How does an antibody grip a surface where acidic side chains sit beside aromatic rings? Carboxylates need polar partners to make up for lost water, while rings favor nonpolar cover. This site on a YqzH family protein from Bacillaceae presents both demands. Nothing here has been assayed: the structures and all effects on binding are a model's predictions.

The target: MDHTFLAKLIAQVSKSYTHGETLPLTNEEEQQLIHTIREQQRAEPTSDLIDIIHDVVYRFFTDQPD

The starting antibody Fv: VH: QVQLVQSGAEVKKPGSSVKVSCKASGGSYSSYPISWVRQAPGQGLEWMGWIGLKRRRPNYAQKFQGRVIITADESSNTAYMELNSLKSEDTAVYYCAKLKHERPEKRRYRYHDWLDIWGQGTMVTVSS VL: DIVLTQTPLSLPVSLGDQASISCRSSQSLLDSNGNSVLHWYLQKPGQSPKLLIYKASTRHSGVPDRFSGSGSGTDFTLKISRVEAEDLGVYFCSQFDIIKQNTFGAGTKLELK

Antibody residues carry H: or L: for the heavy or light chain, target residues have no prefix, and numbering is sequential along each chain.

At the start, CDR-H2 meets Glu29, Phe60, Phe61 and Asp63, CDR-H3 faces Glu44, Asp55 and Tyr58, and CDR-L3 covers Ser16 and Tyr17. Each candidate is built on, and compared with, the best design so far, called the baseline.

## Heavy positions 33 and 55

What happens with H:p.Pro33Met + H:p.Arg55Phe, in CDR-H1 and CDR-H2? The pair is predicted to destabilize the complex and is dropped. In the baseline, H:Pro33 rests against Thr62, while H:Arg55 lies on Phe60 and makes a backbone hydrogen bond to Asp63. The candidate cannot be placed reliably, and neither replacement can be singled out.

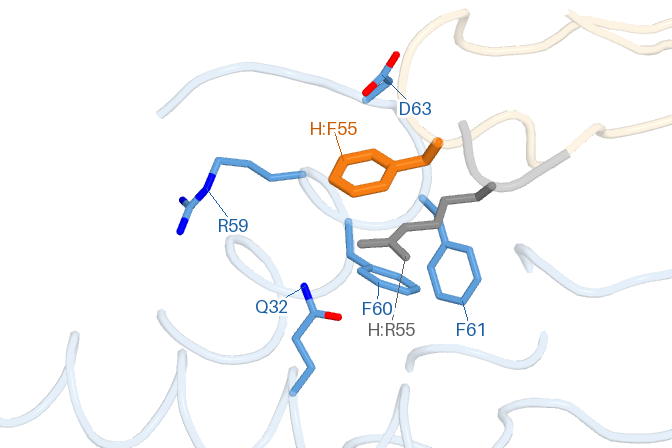
H:p.Arg55Phe is shown with the old side chain gray, the new one orange, and target residues including Phe60 and Asp63 blue. In every panel, a dashed line is a polar contact in that particular model; a bond that most other predictions lack is treated as absent in the text.

## Heavy positions 103 and 109

How does CDR-H3 respond to H:p.Arg103Ser + H:p.Tyr109Trp? Predicted binding is about the same, so the baseline stands. Serine gives up a salt bridge to Asp55 but removes a positive charge near Arg59. Where tyrosine only grazes Asp51, tryptophan hydrogen-bonds to it and contacts His54. Gains and losses may cancel.

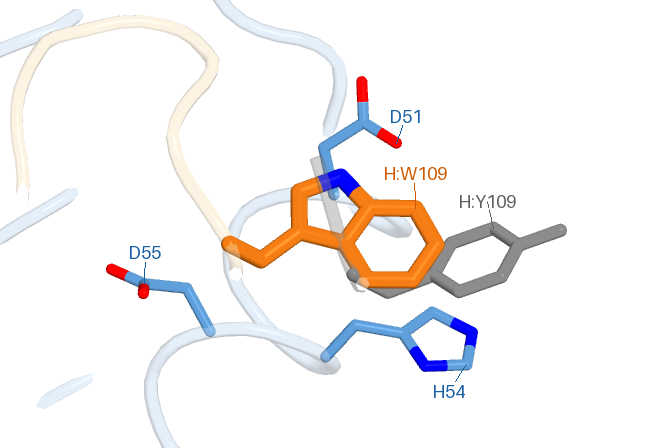
H:p.Tyr109Trp appears with Asp51, His54 and Asp55.

## Histidine at heavy position 55

What does H:p.Arg55His do alone? It gives a better predicted binder, which becomes the baseline. Histidine keeps the Phe60 contact, though the backbone bond to Asp63 goes. Elsewhere, H:Trp50 reaches Thr62 and the H:Tyr60 backbone bonds to His19, while H:His101 leaves Tyr58. A compact ring beside Phe60 may let CDR-H2 settle more comfortably.

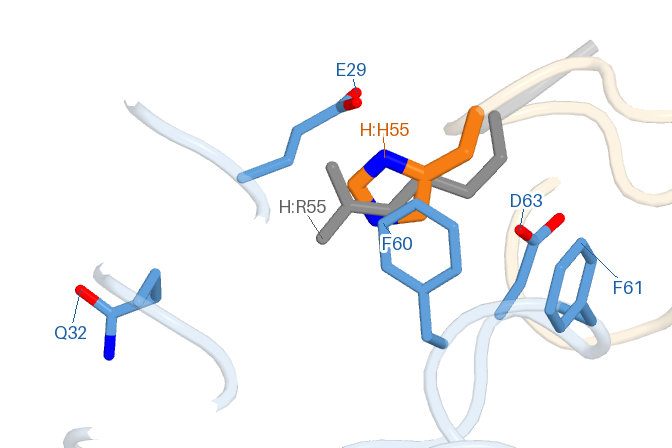
H:p.Arg55His is drawn with Glu29, Phe60, Phe61 and Asp63.

## Leucine at heavy position 57

What follows from H:p.Arg57Leu, further along CDR-H2? This candidate is a poorer predicted binder and is set aside. Arginine lies against Leu23 and Phe61, hydrogen-bonds to the Pro24 backbone and forms a salt bridge with Glu29. No dependable pose emerges for leucine, but its inability to make those polar contacts is a plausible cause.

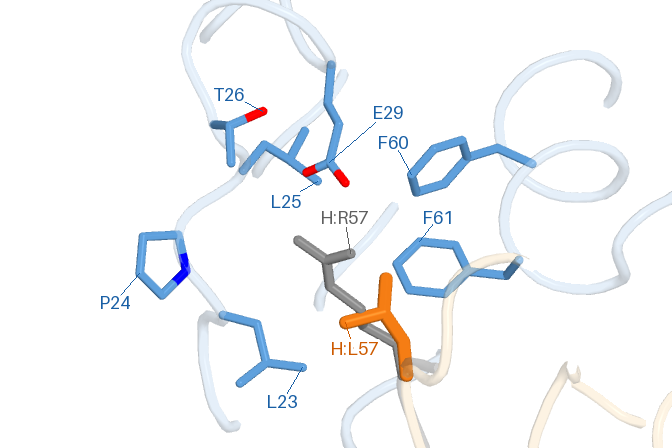
H:p.Arg57Leu is shown with Leu23, Pro24, Glu29 and Phe61.

## Tyrosine at heavy position 33

How does H:p.Pro33Tyr fare in CDR-H1? It is predicted to destabilize the complex greatly, so proline stays. The small proline ring sits against Thr62 and restrains the backbone. Tyrosine could crowd that contact or reshape the loop, although its placement is too uncertain to tell.

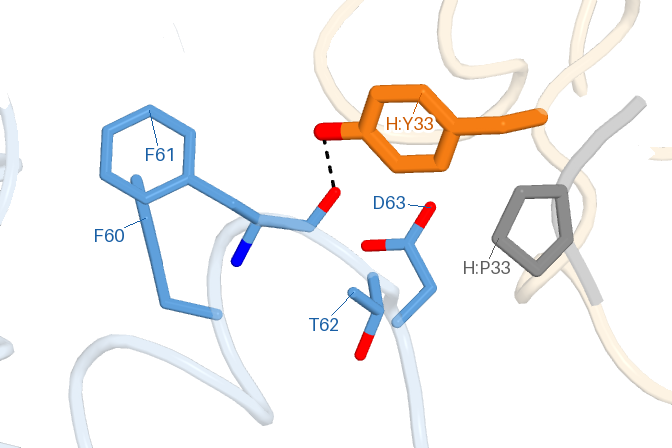
H:p.Pro33Tyr appears with the target stretch from Phe60 to Asp63.

## Asparagine at heavy position 111

And H:p.Tyr111Asn, in CDR-H3? The result is a poorer predicted binder, and the baseline holds. Tyrosine hydrogen-bonds to Asp55 and leans on Tyr58, serving an acid and a ring together. Asparagine makes no lasting contact, probably for lack of reach. H:His101 picks up Tyr58 but loses its hydrogen bond to Gln64.

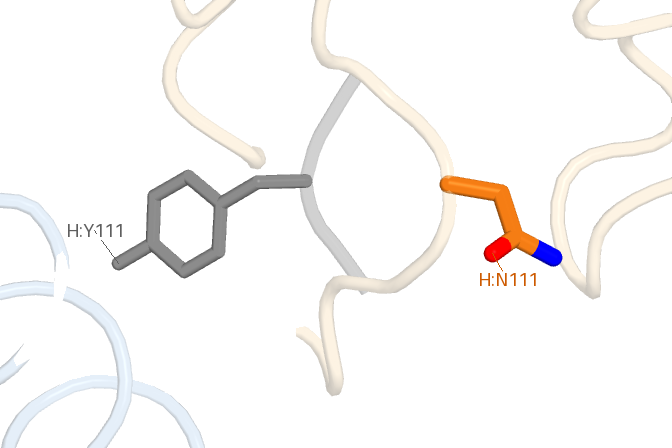
H:p.Tyr111Asn is shown with the old binder laid onto the new pose and no target residue near enough to draw.

## Arginine at heavy position 54

What comes of exchanging positive side chains in CDR-H2 with H:p.Lys54Arg? The replacement is predicted to destabilize the complex and is not kept. Lysine nestles against Asp63 and bonds to it through the backbone. Arginine preserves the charge with a broader tip, but without a trustworthy pose, the contacts leave the loss unexplained.

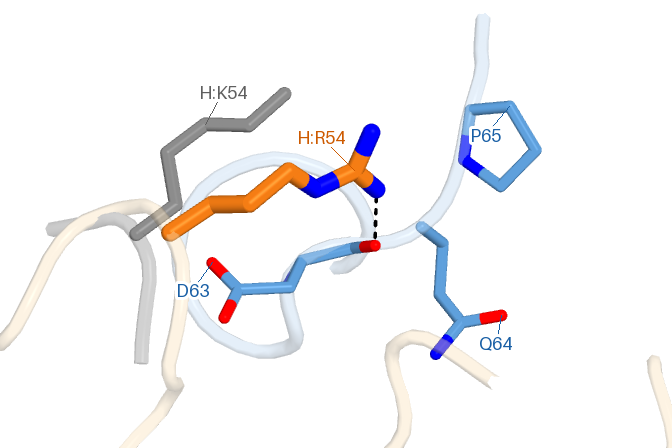
H:p.Lys54Arg is drawn with Asp63, Gln64 and Pro65.

## Leucine at heavy position 31

Where does H:p.Ser31Leu lead? It yields a poorer predicted binder, so serine remains. This CDR-H1 residue makes a backbone hydrogen bond to Gln64, which leucine could in principle keep. Nonpolar bulk may be awkward in these polar surroundings, though the candidate's position on the target is unresolved.

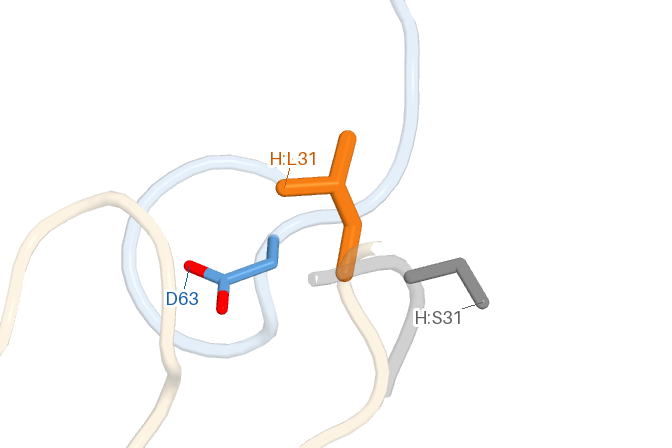
H:p.Ser31Leu appears with Asp63.

## Heavy positions 30 and 59

What would you expect from H:p.Ser30Val + H:p.Asn59Leu? Together they are predicted to destabilize the complex, and both are discarded. H:Ser30 in CDR-H1 merely brushes Asp63, and valine finds no stable partner. In CDR-H2, H:Asn59 hydrogen-bonds to His19 and the Tyr17 backbone, whereas leucine offers only packing against Tyr17 and Phe61. The lost bonds may matter, but neither replacement is tested alone.

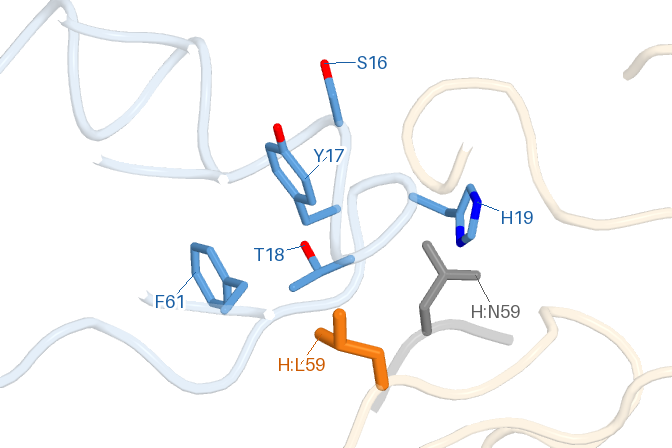
H:p.Asn59Leu is shown with Tyr17, His19 and Phe61.

## Heavy position 57 and light position 98

How about H:p.Arg57Asp + L:p.Ile98Val? This is a far poorer predicted binder and goes no further. Aspartate puts a negative charge where arginine pairs with Glu29, and valine shortens a CDR-L3 side chain that touches Tyr58 and Thr62. Repulsion is a reasonable suspicion, but there is no reliable pose, and the two effects cannot be separated.

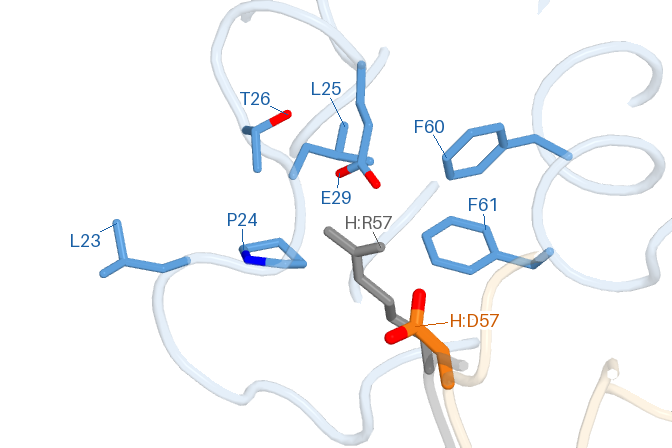
H:p.Arg57Asp is drawn with Leu23, Pro24, Glu29 and Phe61.

## Heavy position 58 and light position 99

What is the effect of H:p.Pro58Val + L:p.Ile99Leu? Predicted binding is essentially unchanged, and the baseline is retained. Proline and valine both skim Tyr17 and Thr18 from CDR-H2. In CDR-L3, leucine covers Ser16 and Tyr17 as isoleucine does, adding a backbone bond to His19. Similar packing may account for the similar result.

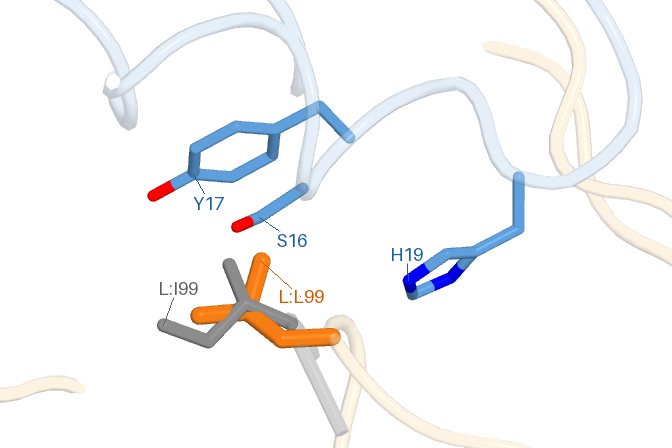
L:p.Ile99Leu appears with Ser16, Tyr17 and His19.

## Heavy position 108 and light position 99

What if both CDR3 loops receive a proline, through H:p.Arg108Pro + L:p.Ile99Pro? The pair is predicted to stabilize the complex and joins the baseline. H:Arg108 hardly reaches Asp55, whereas H:Pro108 sits against Asp51, and L:Pro99 preserves the contacts with Ser16 and Tyr17. H:Arg107 gains contact with Ile52, while L:Ile98 loses Thr62. Proline may hold the loops in suitable shapes, but the credit belongs to the pair.

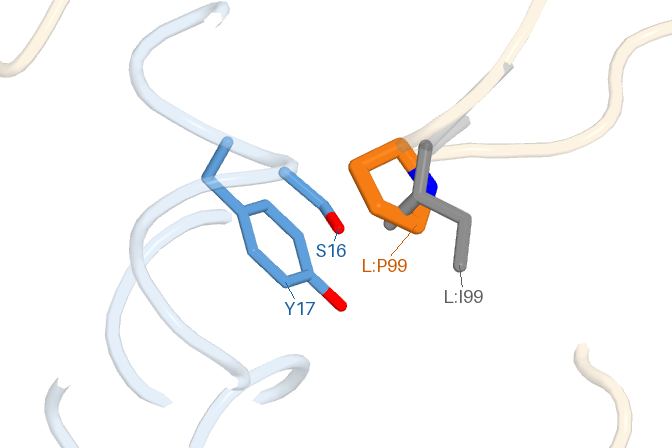
L:p.Ile99Pro is shown with Ser16 and Tyr17.

## Heavy positions 50 and 55

How does CDR-H2 take H:p.Trp50Ser + H:p.His55Tyr? A large destabilization is predicted, and neither replacement is kept. H:Trp50 spans Tyr17, Phe61 and Thr62, a surface serine is too small to cover, and tyrosine enlarges the ring beside Phe60. Lost packing, crowding or both could be responsible, though no pose is firm enough to decide.

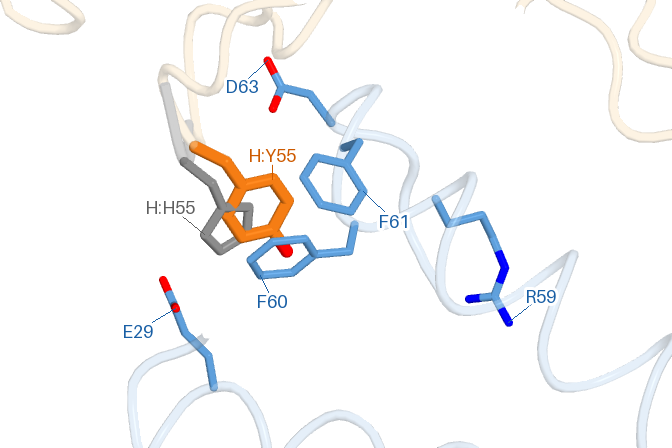
H:p.His55Tyr is laid onto the earlier design's pose, with Glu29, Phe60, Phe61 and Asp63 drawn.

## Phenylalanine at heavy position 57

What does the aromatic replacement H:p.Arg57Phe bring? It makes a poorer predicted binder, leaving the baseline intact. Arginine contacts Leu23 and Phe61 and pairs with Glu29. Phenylalanine settles against Pro24, Phe60 and Phe61, and H:His55 gains a hydrogen bond to the Phe60 backbone. These contacts apparently do not repay the lost salt bridge.

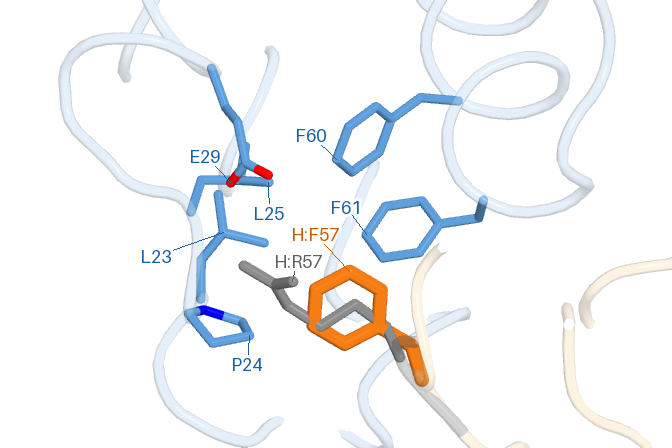
H:p.Arg57Phe appears with Pro24, Glu29, Phe60 and Phe61.

## Glutamate at heavy position 113

Does the extra methylene of H:p.Asp113Glu make a difference? It is predicted to stabilize the complex and is carried forward. Either acid at this CDR-H3 position hydrogen-bonds to Tyr58, so the contacts alone do not explain the gain. The longer side chain may reach the hydroxyl with less strain.

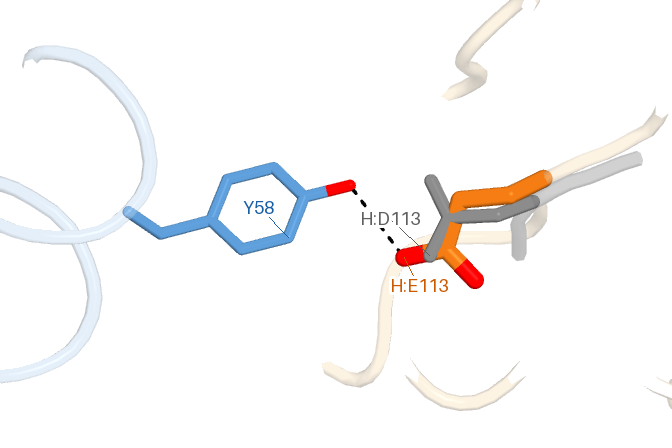
H:p.Asp113Glu is drawn with Tyr58.

## Serine at heavy position 57

How does a small polar residue do, as in H:p.Arg57Ser? The candidate is a poorer predicted binder, so arginine stays. Serine still touches Phe61 but forms no salt bridge with Glu29. Leucine, aspartate, phenylalanine and serine all lack a positive charge, which suggests that this pairing is what counts.

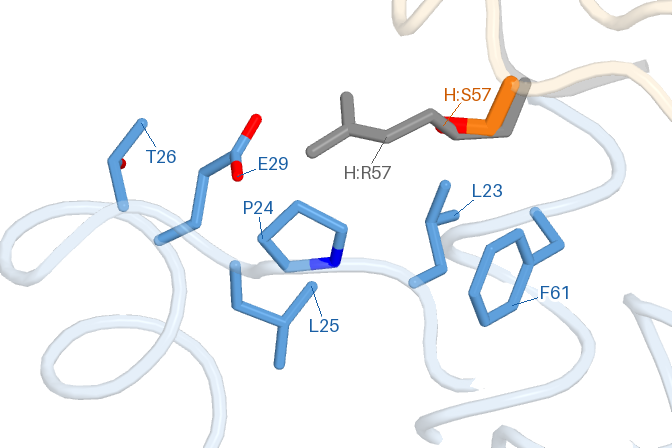
H:p.Arg57Ser is shown with Leu23, Pro24, Glu29 and Phe61.

## Glutamine at heavy position 111

What about a longer amide, with H:p.Tyr111Gln? It is predicted to destabilize the complex and is left out. Tyrosine's bond to Asp55 and its contact with Tyr58 both vanish, glutamine holds no steady partner, and H:Pro108 slips off Asp51. Since neither amide substitutes, this position seems to need a ring as well as a hydrogen-bonding group.

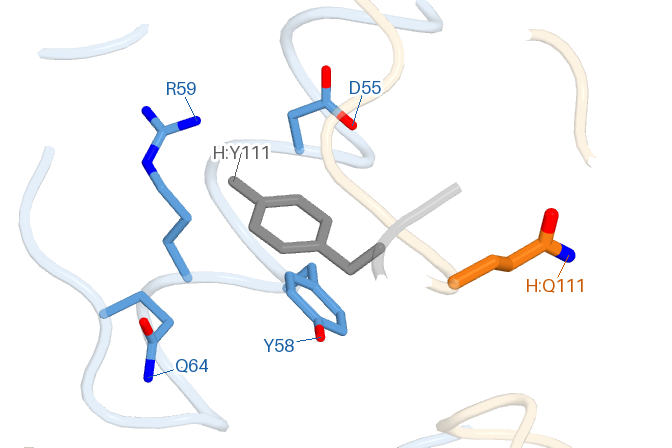
H:p.Tyr111Gln appears with Asp55, Tyr58, Arg59 and Gln64.

## What the target asks of a binder

The best design overall: VH: QVQLVQSGAEVKKPGSSVKVSCKASGGSYSSYPISWVRQAPGQGLEWMGWIGLKHRRPNYAQKFQGRVIITADESSNTAYMELNSLKSEDTAVYYCAKLKHERPEKRPYRYHEWLDIWGQGTMVTVSS VL: DIVLTQTPLSLPVSLGDQASISCRSSQSLLDSNGNSVLHWYLQKPGQSPKLLIYKASTRHSGVPDRFSGSGSGTDFTLKISRVEAEDLGVYFCSQFDIPKQNTFGAGTKLELK

It carries H:p.Arg55His + H:p.Arg108Pro + H:p.Asp113Glu + L:p.Ile99Pro and is a far better predicted binder than the start, although its interface is modelled with only moderate confidence.

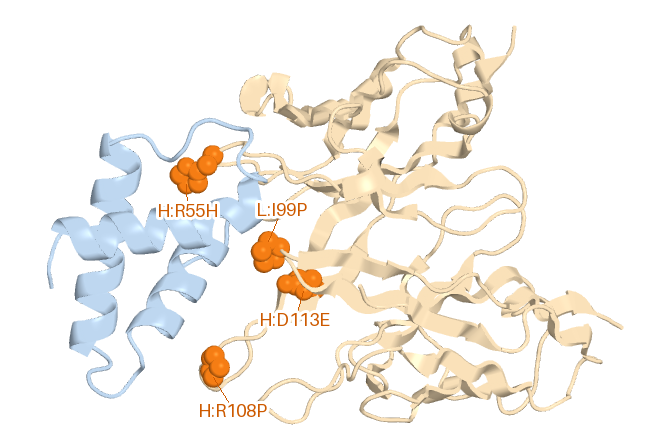
The final complex shows the target in pale blue, the binder in pale orange, and side chains that differ from the start as orange spheres.

The predictions favor meeting the target's acids with specific partners while covering its rings. The strongest evidence is for arginine at heavy position 57, pairing with Glu29 beside Phe61, and tyrosine at heavy position 111, linking Asp55 and Tyr58. Histidine is preferred to arginine at heavy position 55, against Phe60, and glutamate to aspartate at heavy position 113, facing Tyr58. H:Pro108 and L:Pro99 are supported as a pair.

The modelled interface also rests on the broad ring of H:Trp50, the amide of H:Asn59 at the Tyr17 backbone, and the charge of H:Arg107 between Glu44 and Asp55, though none is tested alone. Along Thr62 to Gln64, the predictions favor keeping H:Ser31, H:Pro33 and H:Lys54 over the bulkier residues tried. Above all, they argue against trading the Glu29 salt bridge for nonpolar contact, or the ring of H:Tyr111 for an amide.